The site on the Replication factor A C-terminal domain-containing protein from Bacillaceae posed a mixed chemical problem: a binder had to cover nonpolar proline, isoleucine and tryptophan side chains while accommodating the charged groups and loop backbone beside them. All structures and binding effects described here were computed from models of the complex, and none was measured.

Target sequence: MGKHYVVLSFFKTRKIDYVFNADEMTIVFPCPHCWENTTMDAVTSEWNCLQCKKDGNIFDLIHITKLEPISTKVDTFDPVKERAQINKKFELILGNPPKEKLHTLLIEIQHKVNAVLDFYIK

Starting nanobody: QVQLQESGGGLVQAGGSLRLSCAASGNISSTAPMGWYRQAPGKEREFVAGINGAMISYADSVKGRFTISRDNAKNTVYLQMNSLKPEDTAVYYCAAYRVRLDKNYWGQGTQVTVSS

This is the structural model for those sequences.
């Protein structure tokens, strides 16, 4: 089992937005110190931010994210639950809400659909 | 079309507190990284605080004084600013980052002025 699975699971379970480049085995995400884009090696989990010159690995991110211990009760992304939430928002839209609320509901649905697609497409 | 609306700025004495709010709307994920930057007159815009899921980041100059938080149901990010110093005087900008597009979206800014 490759170490990149563990690293990707860390990002997914903590809802940290990122881009994984499988050809290069890299993860792009905002630097935890200066928020400029930084690139992590998905195998070693090491990164070096070119902007602020700080470096780190997954253990540094564990400290930053107020980590609960990795356990059998990890709260992971669940597309079945996400689909249920999407359906509930469609039900609200079918109730003919005010224009402002309709706009909010549509944006929330778009975001949730993209999250589900990202989960499966990788 | 991403729209970010800041509020909560104003004038406060040194040692005081302010809470900034940033409501996000438009074509942006409710999980998109969001944060705060500031720009003082004659200086470059600098990072203040950011939240990306469970990852919360602060500039060294504000650690221990500022707290960033997020209400995902309202798609709103807050910046609680305590123990304010005259050096914190700046226009504070809300930013939303879309990692997939490598693009920041910016609010209009809200003025924070800390008098000595």
């Amino acid at each position: 089992m490759g170490k990149h699975y563990v690293v990707l699971s860390f990002f997914k379970t903590r809802k940290i937005d990122y881009v994984f480049n499988a050809d290069e085995m890299t993860i792009v995400f905002p630097c935890p110190h200066c928020w400029e884009n930084t690139t992590m090696d998905a195998v070693t989990s090491e990164w070096n931010c070119l902007q602020c010159k700080k470096d780190g690995n997954i253990f540094d991110l564990i400290h930053i994210t107020k980590l609960e211990p990795i356990s059998t009760k990890v709260d992971t992304f669940d597309p079945v639950k996400e689909r249920a939430q999407i359906n509930k928002k469609f039900e609200l839209i079918l109730g003919n809400p005010p224009k402002e609320k309709l706009h909010t509901l549509l944006i929330e649905i778009q975001h949730k659909v993209n999250a589900v697609l990202d989960f499966y497409i990788k | 079309q991403v729209q970010l609306q800041e509020s909560g700025g104003g004038l406060v004495q040194a040692g005081g507190s302010l809470r900034l709010s940033c409501a996000a709307s438009g074509n942006i994920s409710s999980t998109a990284p969001m944060g705060w930057y500031r720009q003082a007159p004659g200086k470059e815009r600098e990072f203040v605080a950011g939240i990306n899921g469970a990852m919360i980041s602060y500039a060294d100059s504000v650690k221990g004084r500022f707290t960033i938080s997020r209400d995902n149901a309202k798609n709103t990010v807050y910046l609680q600013m305590n123990s304010l110093k005259p050096e914190d005087t700046a226009v504070y900008y809300c930013a939303a980052y879309r990692v997939r597009l490598d693009k920041n979206y910016w609010g209009q800014g809200t003025q924070v002025t800390v008098s000595s």

Residues were numbered sequentially along each chain, without an antibody numbering scheme. In the starting design, which served as the first lead, CDR2 lay against target Arg14, Ile16, Asp17 and Pro32. Binder Pro33 and Phe47 met target Trp35, while CDR3 reached target Asp17 to Val19, Pro30 and Asn37. Each mutant was built on the current lead and compared with it.

The first mutant, N52E/A54V/D102K, scored far below the starting design. Binder Asn52 and Ala54 had hydrogen-bonded to the backbone of target Asp17 and Arg14, respectively, and Asp102 to target Asn37. New charges or added bulk may have disturbed these bonds, but the mutant could not be placed reliably.

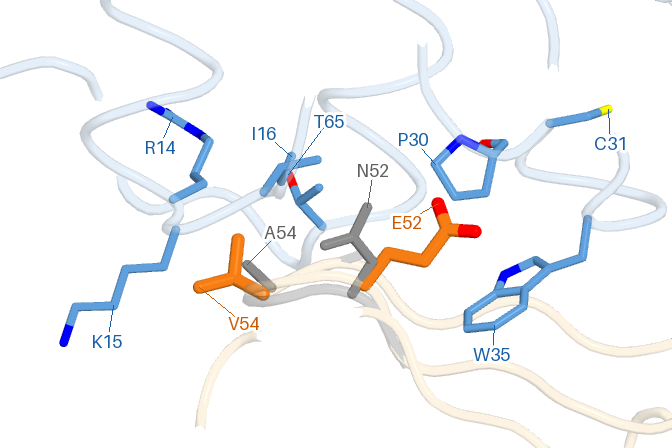
A54V and N52E are overlaid on the earlier pose near target Arg14, Ile16 and Trp35, with old side chains gray, new ones orange and target residues blue. Here and below, any dashes link polar atoms that lie close in one sampled model; a bond that most other predictions lack is treated as absent in the text.

N52Y alone made predicted binding much weaker. Asn52 had fitted against target Ile16 and Asp17, and no dependable pose emerged with tyrosine. An aromatic ring was probably too large for a position so close to the target backbone.

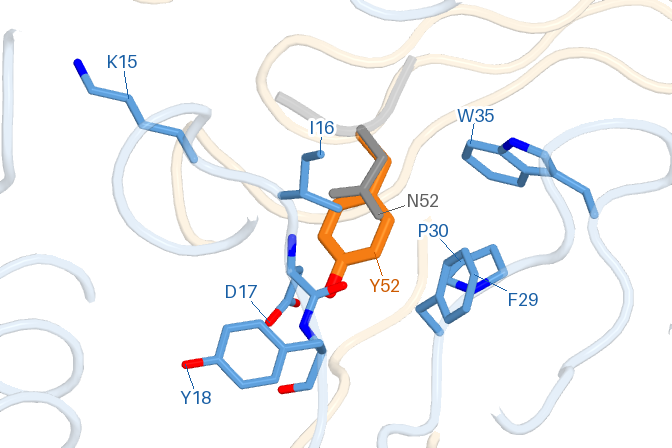
N52Y is overlaid on the earlier pose beside target Ile16, Asp17 and Trp35.

Together, A54Y, S57R and D102R were expected to hurt binding severely. Large side chains replaced small ones that had met target Arg14, Pro32 and Asn37, respectively. Crowding was plausible, although the binding geometry remained uncertain and no mutation could be singled out.

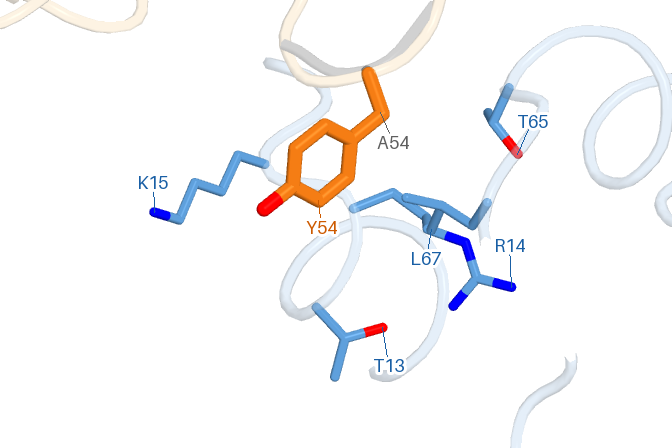
A54Y is shown near target Arg14, Lys15 and Thr65.

With G35Y, Y97D and R100K, the modelled interaction got weaker. Binder Tyr35 rested against target Trp35, and Lys100 formed a salt bridge with target Asp17. However, Asp97 lacked the former tyrosine's contact with target Pro30, and both it and binder Asp102 were left without hydrogen bonds to target Asn37. The cost could not be assigned to one mutation.

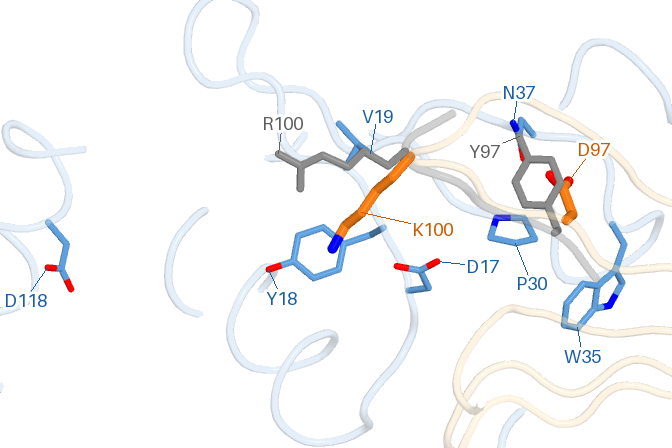
Y97D and R100K are shown with target Asp17, Val19, Pro30 and Asn37.

The single mutant G35W scored below the current lead. The new tryptophan lay against the target's own Trp35, which glycine had only grazed, and binder Arg45 gained a salt bridge with target Glu36. Meanwhile, binder Asp60 lost its salt bridge with target Lys54, and CDR2 lost some packing against target Thr65 and Pro32. Filling this space apparently displaced contacts elsewhere.

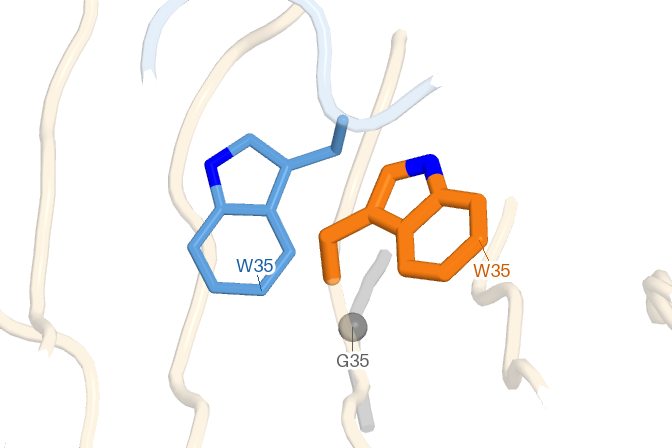
Binder mutation G35W is shown next to target Trp35.

N52A weakened predicted binding, and the model gave no trustworthy placement. A methyl side chain cannot hydrogen-bond to the backbone of target Asp17, which suggested that position 52 needed polarity as well as modest size.

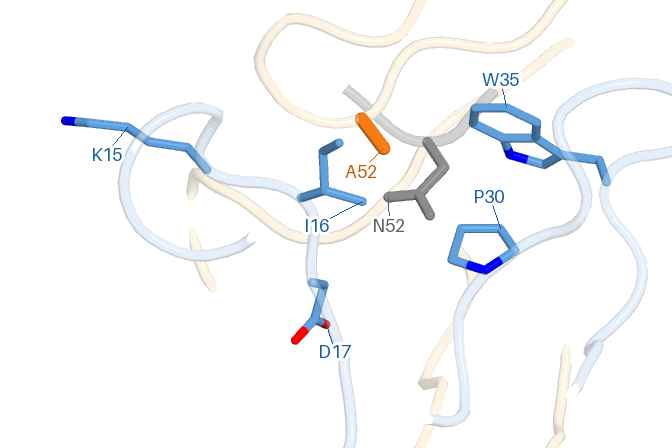
N52A is shown among target Ile16, Asp17 and Trp35.

V99L strengthened predicted binding, and this mutant became the current lead. Leucine kept valine's contacts with target Asp17, Tyr18 and Pro30 and reached Phe29 in place of Val19 and Val28. Its extra carbon may have fitted this largely nonpolar patch better. Binder Asn52 and Ser57 also settled against target Trp35.

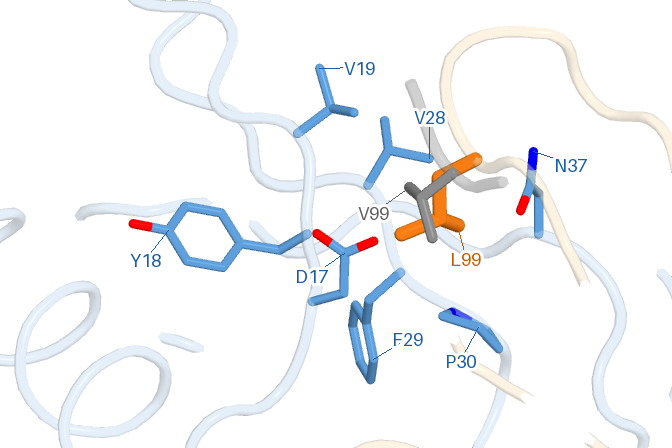
V99L is shown with target Tyr18, Phe29 and Pro30.

The combination P33D/A54Y/M55V/S57W scored far below the current lead. Binder Pro33 had touched target Asp17 and Trp35, so aspartate there risked charge repulsion. Met55 had spanned target Ile16, Phe29, Pro32 and Trp35, a long reach for valine, and positions 54 and 57 both gained bulky rings. Without a reliable pose, these explanations remained tentative.

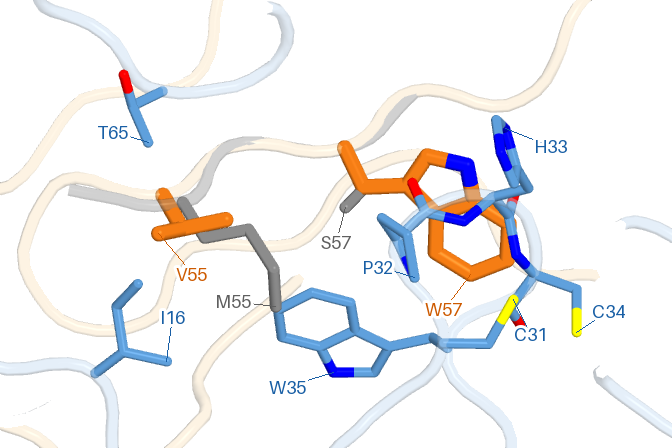
M55V and S57W are overlaid on the earlier pose near target Ile16, Pro32 and Trp35.

M55F, Y58E, L99Q and D102F were jointly expected to hurt binding. In a shifted pose, Phe55 still found nonpolar partners, including target Ile16 and Leu61, but binder Glu58 and Phe102 made no consistent contact, and the hydrogen bond from position 102 to target Asn37 disappeared. Polar Gln99 only brushed target Asp17, giving up the hydrophobic packing that leucine had supplied.

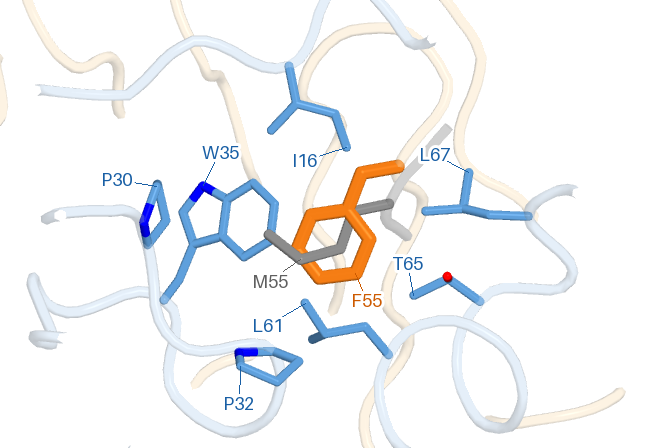
M55F is shown among target Ile16, Pro32, Trp35 and Leu61.

For P33K/G53D/M55G/D102W, predicted binding was much weaker, with no well-defined placement. Glycine removed the methionine side chain that had covered target Ile16 and Trp35, and tryptophan replaced a small polar partner of target Asn37. Either change, or the new charges at binder positions 33 and 53, could have contributed.

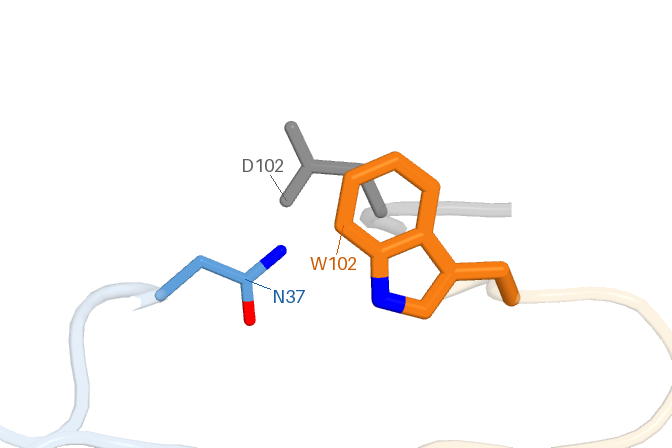
D102W is overlaid on the earlier pose beside target Asn37.

N52T left predicted binding about the same, and the current lead was retained. Threonine, also small and polar, preserved the hydrogen bond to the backbone of target Asp17. As the pose shifted, binder Thr31 and Gly53 engaged target Lys15, while Tyr97 lost contact with target Pro30 and Leu99 with target Phe29. The gains and losses appeared to cancel.

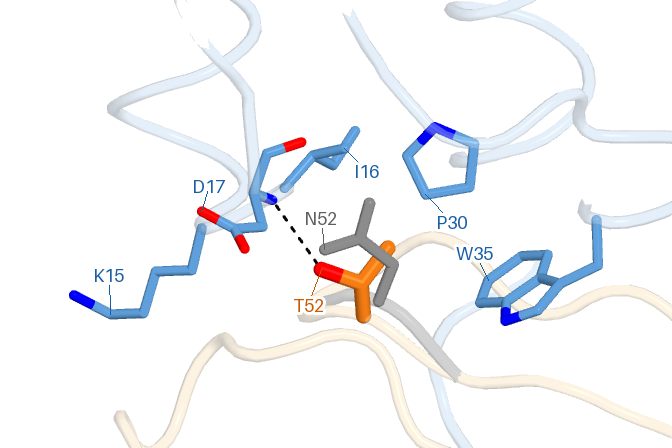
N52T is shown near target Lys15, Ile16 and Asp17, with the old binder overlaid on the new pose.

The mutant A32T/N52T/S57A/D102N scored above the current lead, and all four mutations were carried forward. Thr52 kept the backbone bond to target Asp17, and the contacts with target Lys15 reappeared, this time without the CDR3 losses. Ala57 traded serine's hydrogen bond to target Pro32 for nonpolar contact, Asn102 still bonded to target Asn37, and binder Thr32 had no persistent partner. Because N52T alone had been neutral, the gain probably required at least one accompanying mutation.

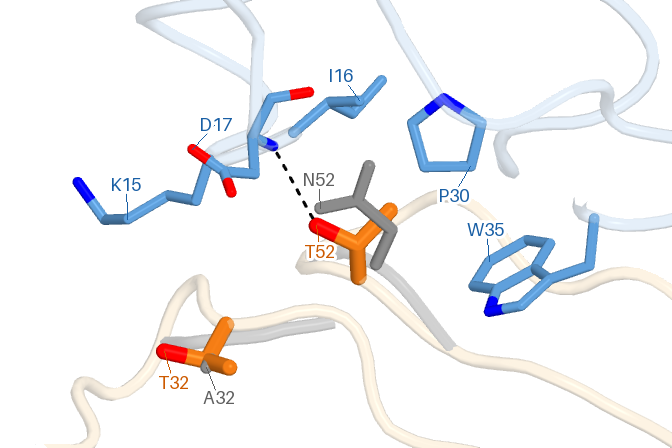
N52T and A32T are shown near target Lys15, Asp17 and Trp35, with the old binder overlaid on the new pose.

T31W, A54N and M55A made the modelled interaction much weaker and left its geometry unresolved. Binder Thr31 had rested on target Lys15, and Ala54 on target Arg14 and Thr65, where larger residues may not have fitted. Alanine at position 55 also lacked methionine's reach toward target Ile16, Pro30 and Trp35.

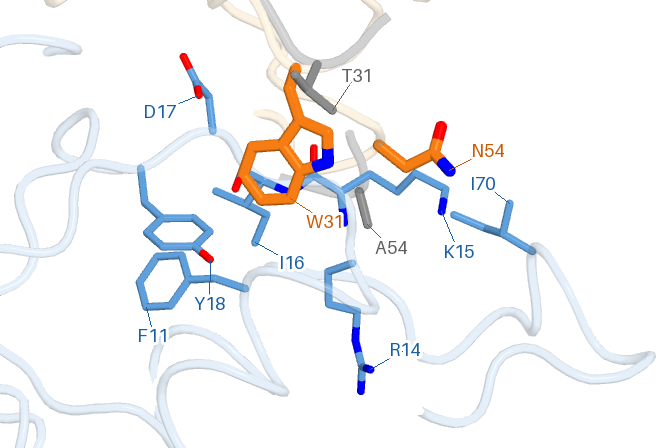
T31W and A54N are overlaid on the earlier pose near target Arg14, Lys15 and Ile16.

G53N/I56Q/R100E/N102F scored far below the current lead, with no credible pose. Gly53 had made a main-chain hydrogen bond with target Lys15, perhaps using a conformation easiest for glycine, whereas Ile56 had hardly met the target. Glutamate reversed the charge of a residue lying on target Val19, and a phenylalanine side chain could not hydrogen-bond to target Asn37.

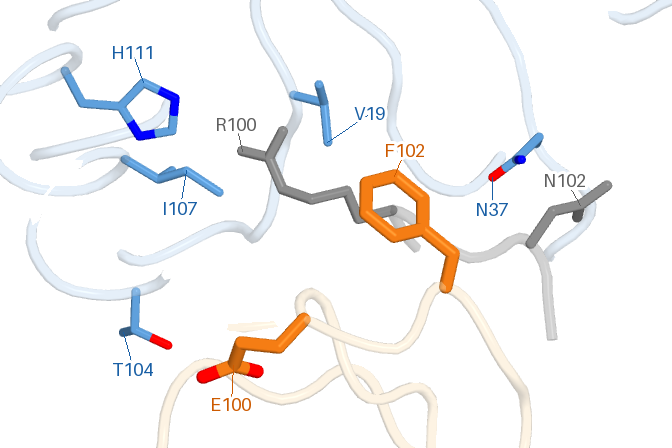
R100E and N102F are overlaid on the earlier pose near target Val19 and Asn37.

The reversions T52N, A57S and L99V together weakened predicted binding. The pose moved, and Ser57 hydrogen-bonded to target Pro32 and Trp35. However, binder Val99, Thr31 and Met55 lost contact with target Phe29, Lys15 and Trp35, respectively. The added hydrogen bonds apparently did not compensate for the lost packing.

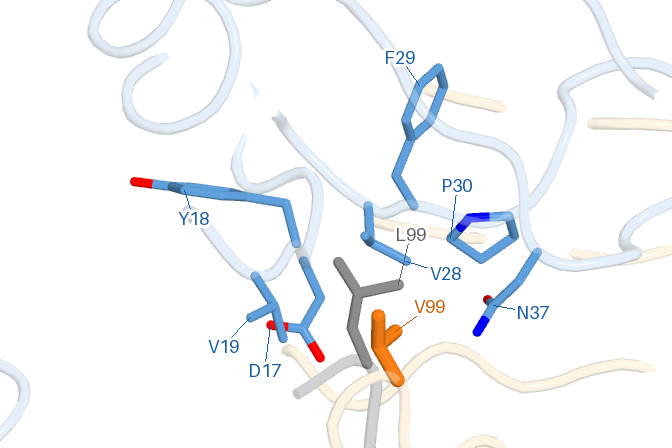
L99V is shown with target Tyr18, Phe29 and Pro30.

With T31Y, G50M, A57K and R100I, the modelled interaction got much weaker, and the binder's position became uncertain. Binder Thr31 had lain against target Lys15 and Ala57 against target Pro32 and Trp35, while Gly50 had just skimmed that tryptophan. Enlarging all three may have crowded the interface, although the replacement of Arg100 beside target Val19 could also have mattered.

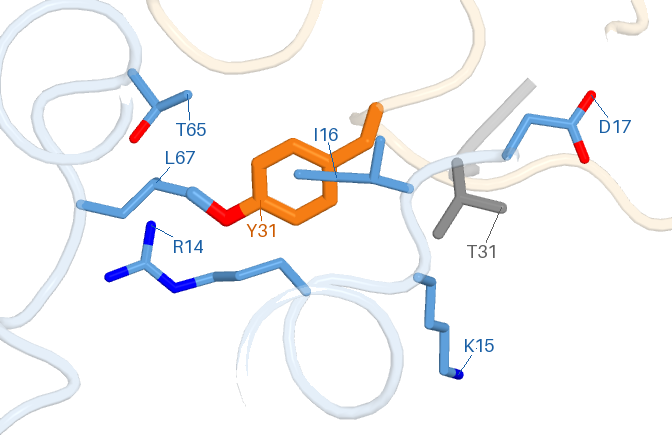
T31Y is shown near target Arg14, Lys15 and Asp17.

Y97T, R98D and N104T were together expected to help binding, and this mutant became the current lead. Thr97 gave up tyrosine's packing on target Pro30 and its hydrogen bonding to target Asn37, while positions 98 and 104 had no stable target contact before or after. Elsewhere, binder Thr31 reached target Asp17 and Met55 regained target Pro32. These contacts did not readily explain the gain, which may have arisen indirectly through the shape of CDR3.

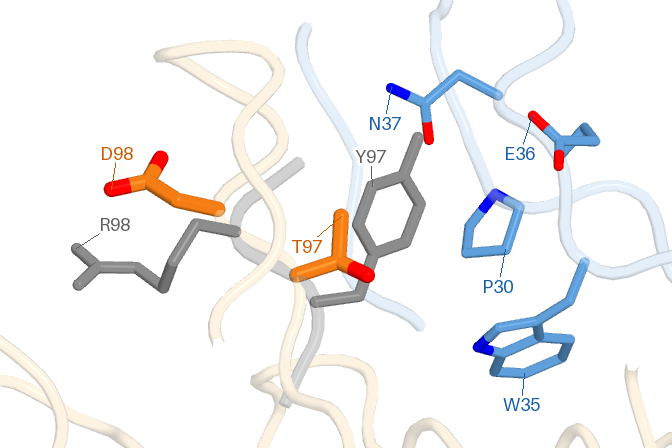
Y97T and R98D are shown with target Pro30, Trp35 and Asn37.

T52H made predicted binding much weaker. Histidine kept the hydrogen bond to the backbone of target Asp17 and added packing on target Asp17 and Pro30. However, binder Thr31 and Pro33 both lost target Asp17, and Pro33 also lost target Trp35. The ring probably pushed CDR1 away, consistent with the size limit suggested by tyrosine at this position.

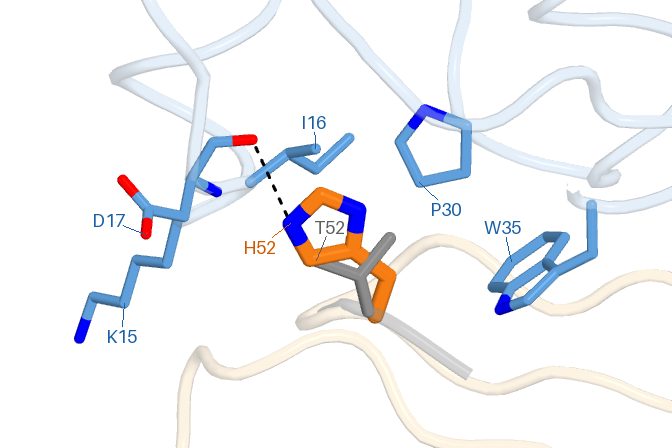
T52H is shown among target Ile16, Asp17, Pro30 and Trp35.

The best design overall was the Y97T/R98D/N104T mutant, which also carried A32T, N52T, S57A, V99L and D102N. It scored far above the starting nanobody, and its interface was predicted with confidence.

Final nanobody: QVQLQESGGGLVQAGGSLRLSCAASGNISSTTPMGWYRQAPGKEREFVAGITGAMIAYADSVKGRFTISRDNAKNTVYLQMNSLKPEDTAVYYCAATDLRLNKTYWGQGTQVTVSS

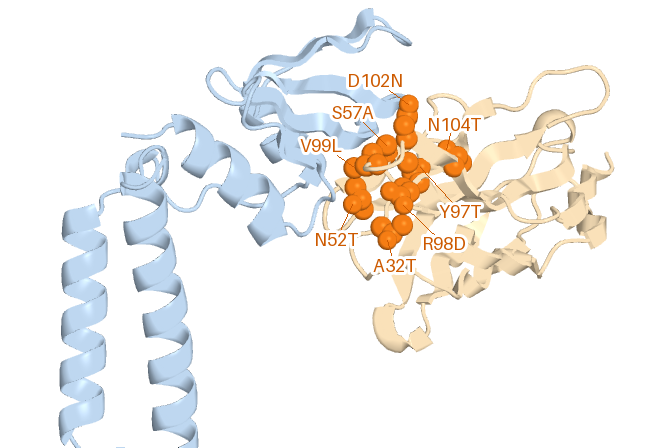
The whole final complex is shown with the target pale blue, the binder pale orange and the side chains that differ from the start as orange spheres.

Overall, the predictions favored a compact CDR2 lying close to the target backbone. A small polar residue at binder position 52, threonine or asparagine, bonded to the backbone of target Asp17, while Gly53 and Ala54 paired their main chains with target Lys15 and Arg14. Nonpolar binder Pro33, Phe47, Met55 and Ala57 together covered target Trp35 and the nearby Ile16, Pro30 and Pro32. In CDR3, the models preferred leucine to valine at position 99, against target Tyr18 and Pro30, the only gain traced to a single mutation. The best design also placed Arg100 in a salt bridge with target Asp17 and kept a short hydrogen-bonding residue at position 102 for target Asn37.

The predictions most clearly disfavored aromatic rings or alanine at binder position 52 and tryptophan at binder position 35. Larger residues at positions 31, 53, 54, 57 and 102, shorter ones at 55, a charge at 33 and glutamine at 99 also appeared best avoided, although each was tested only alongside other mutations.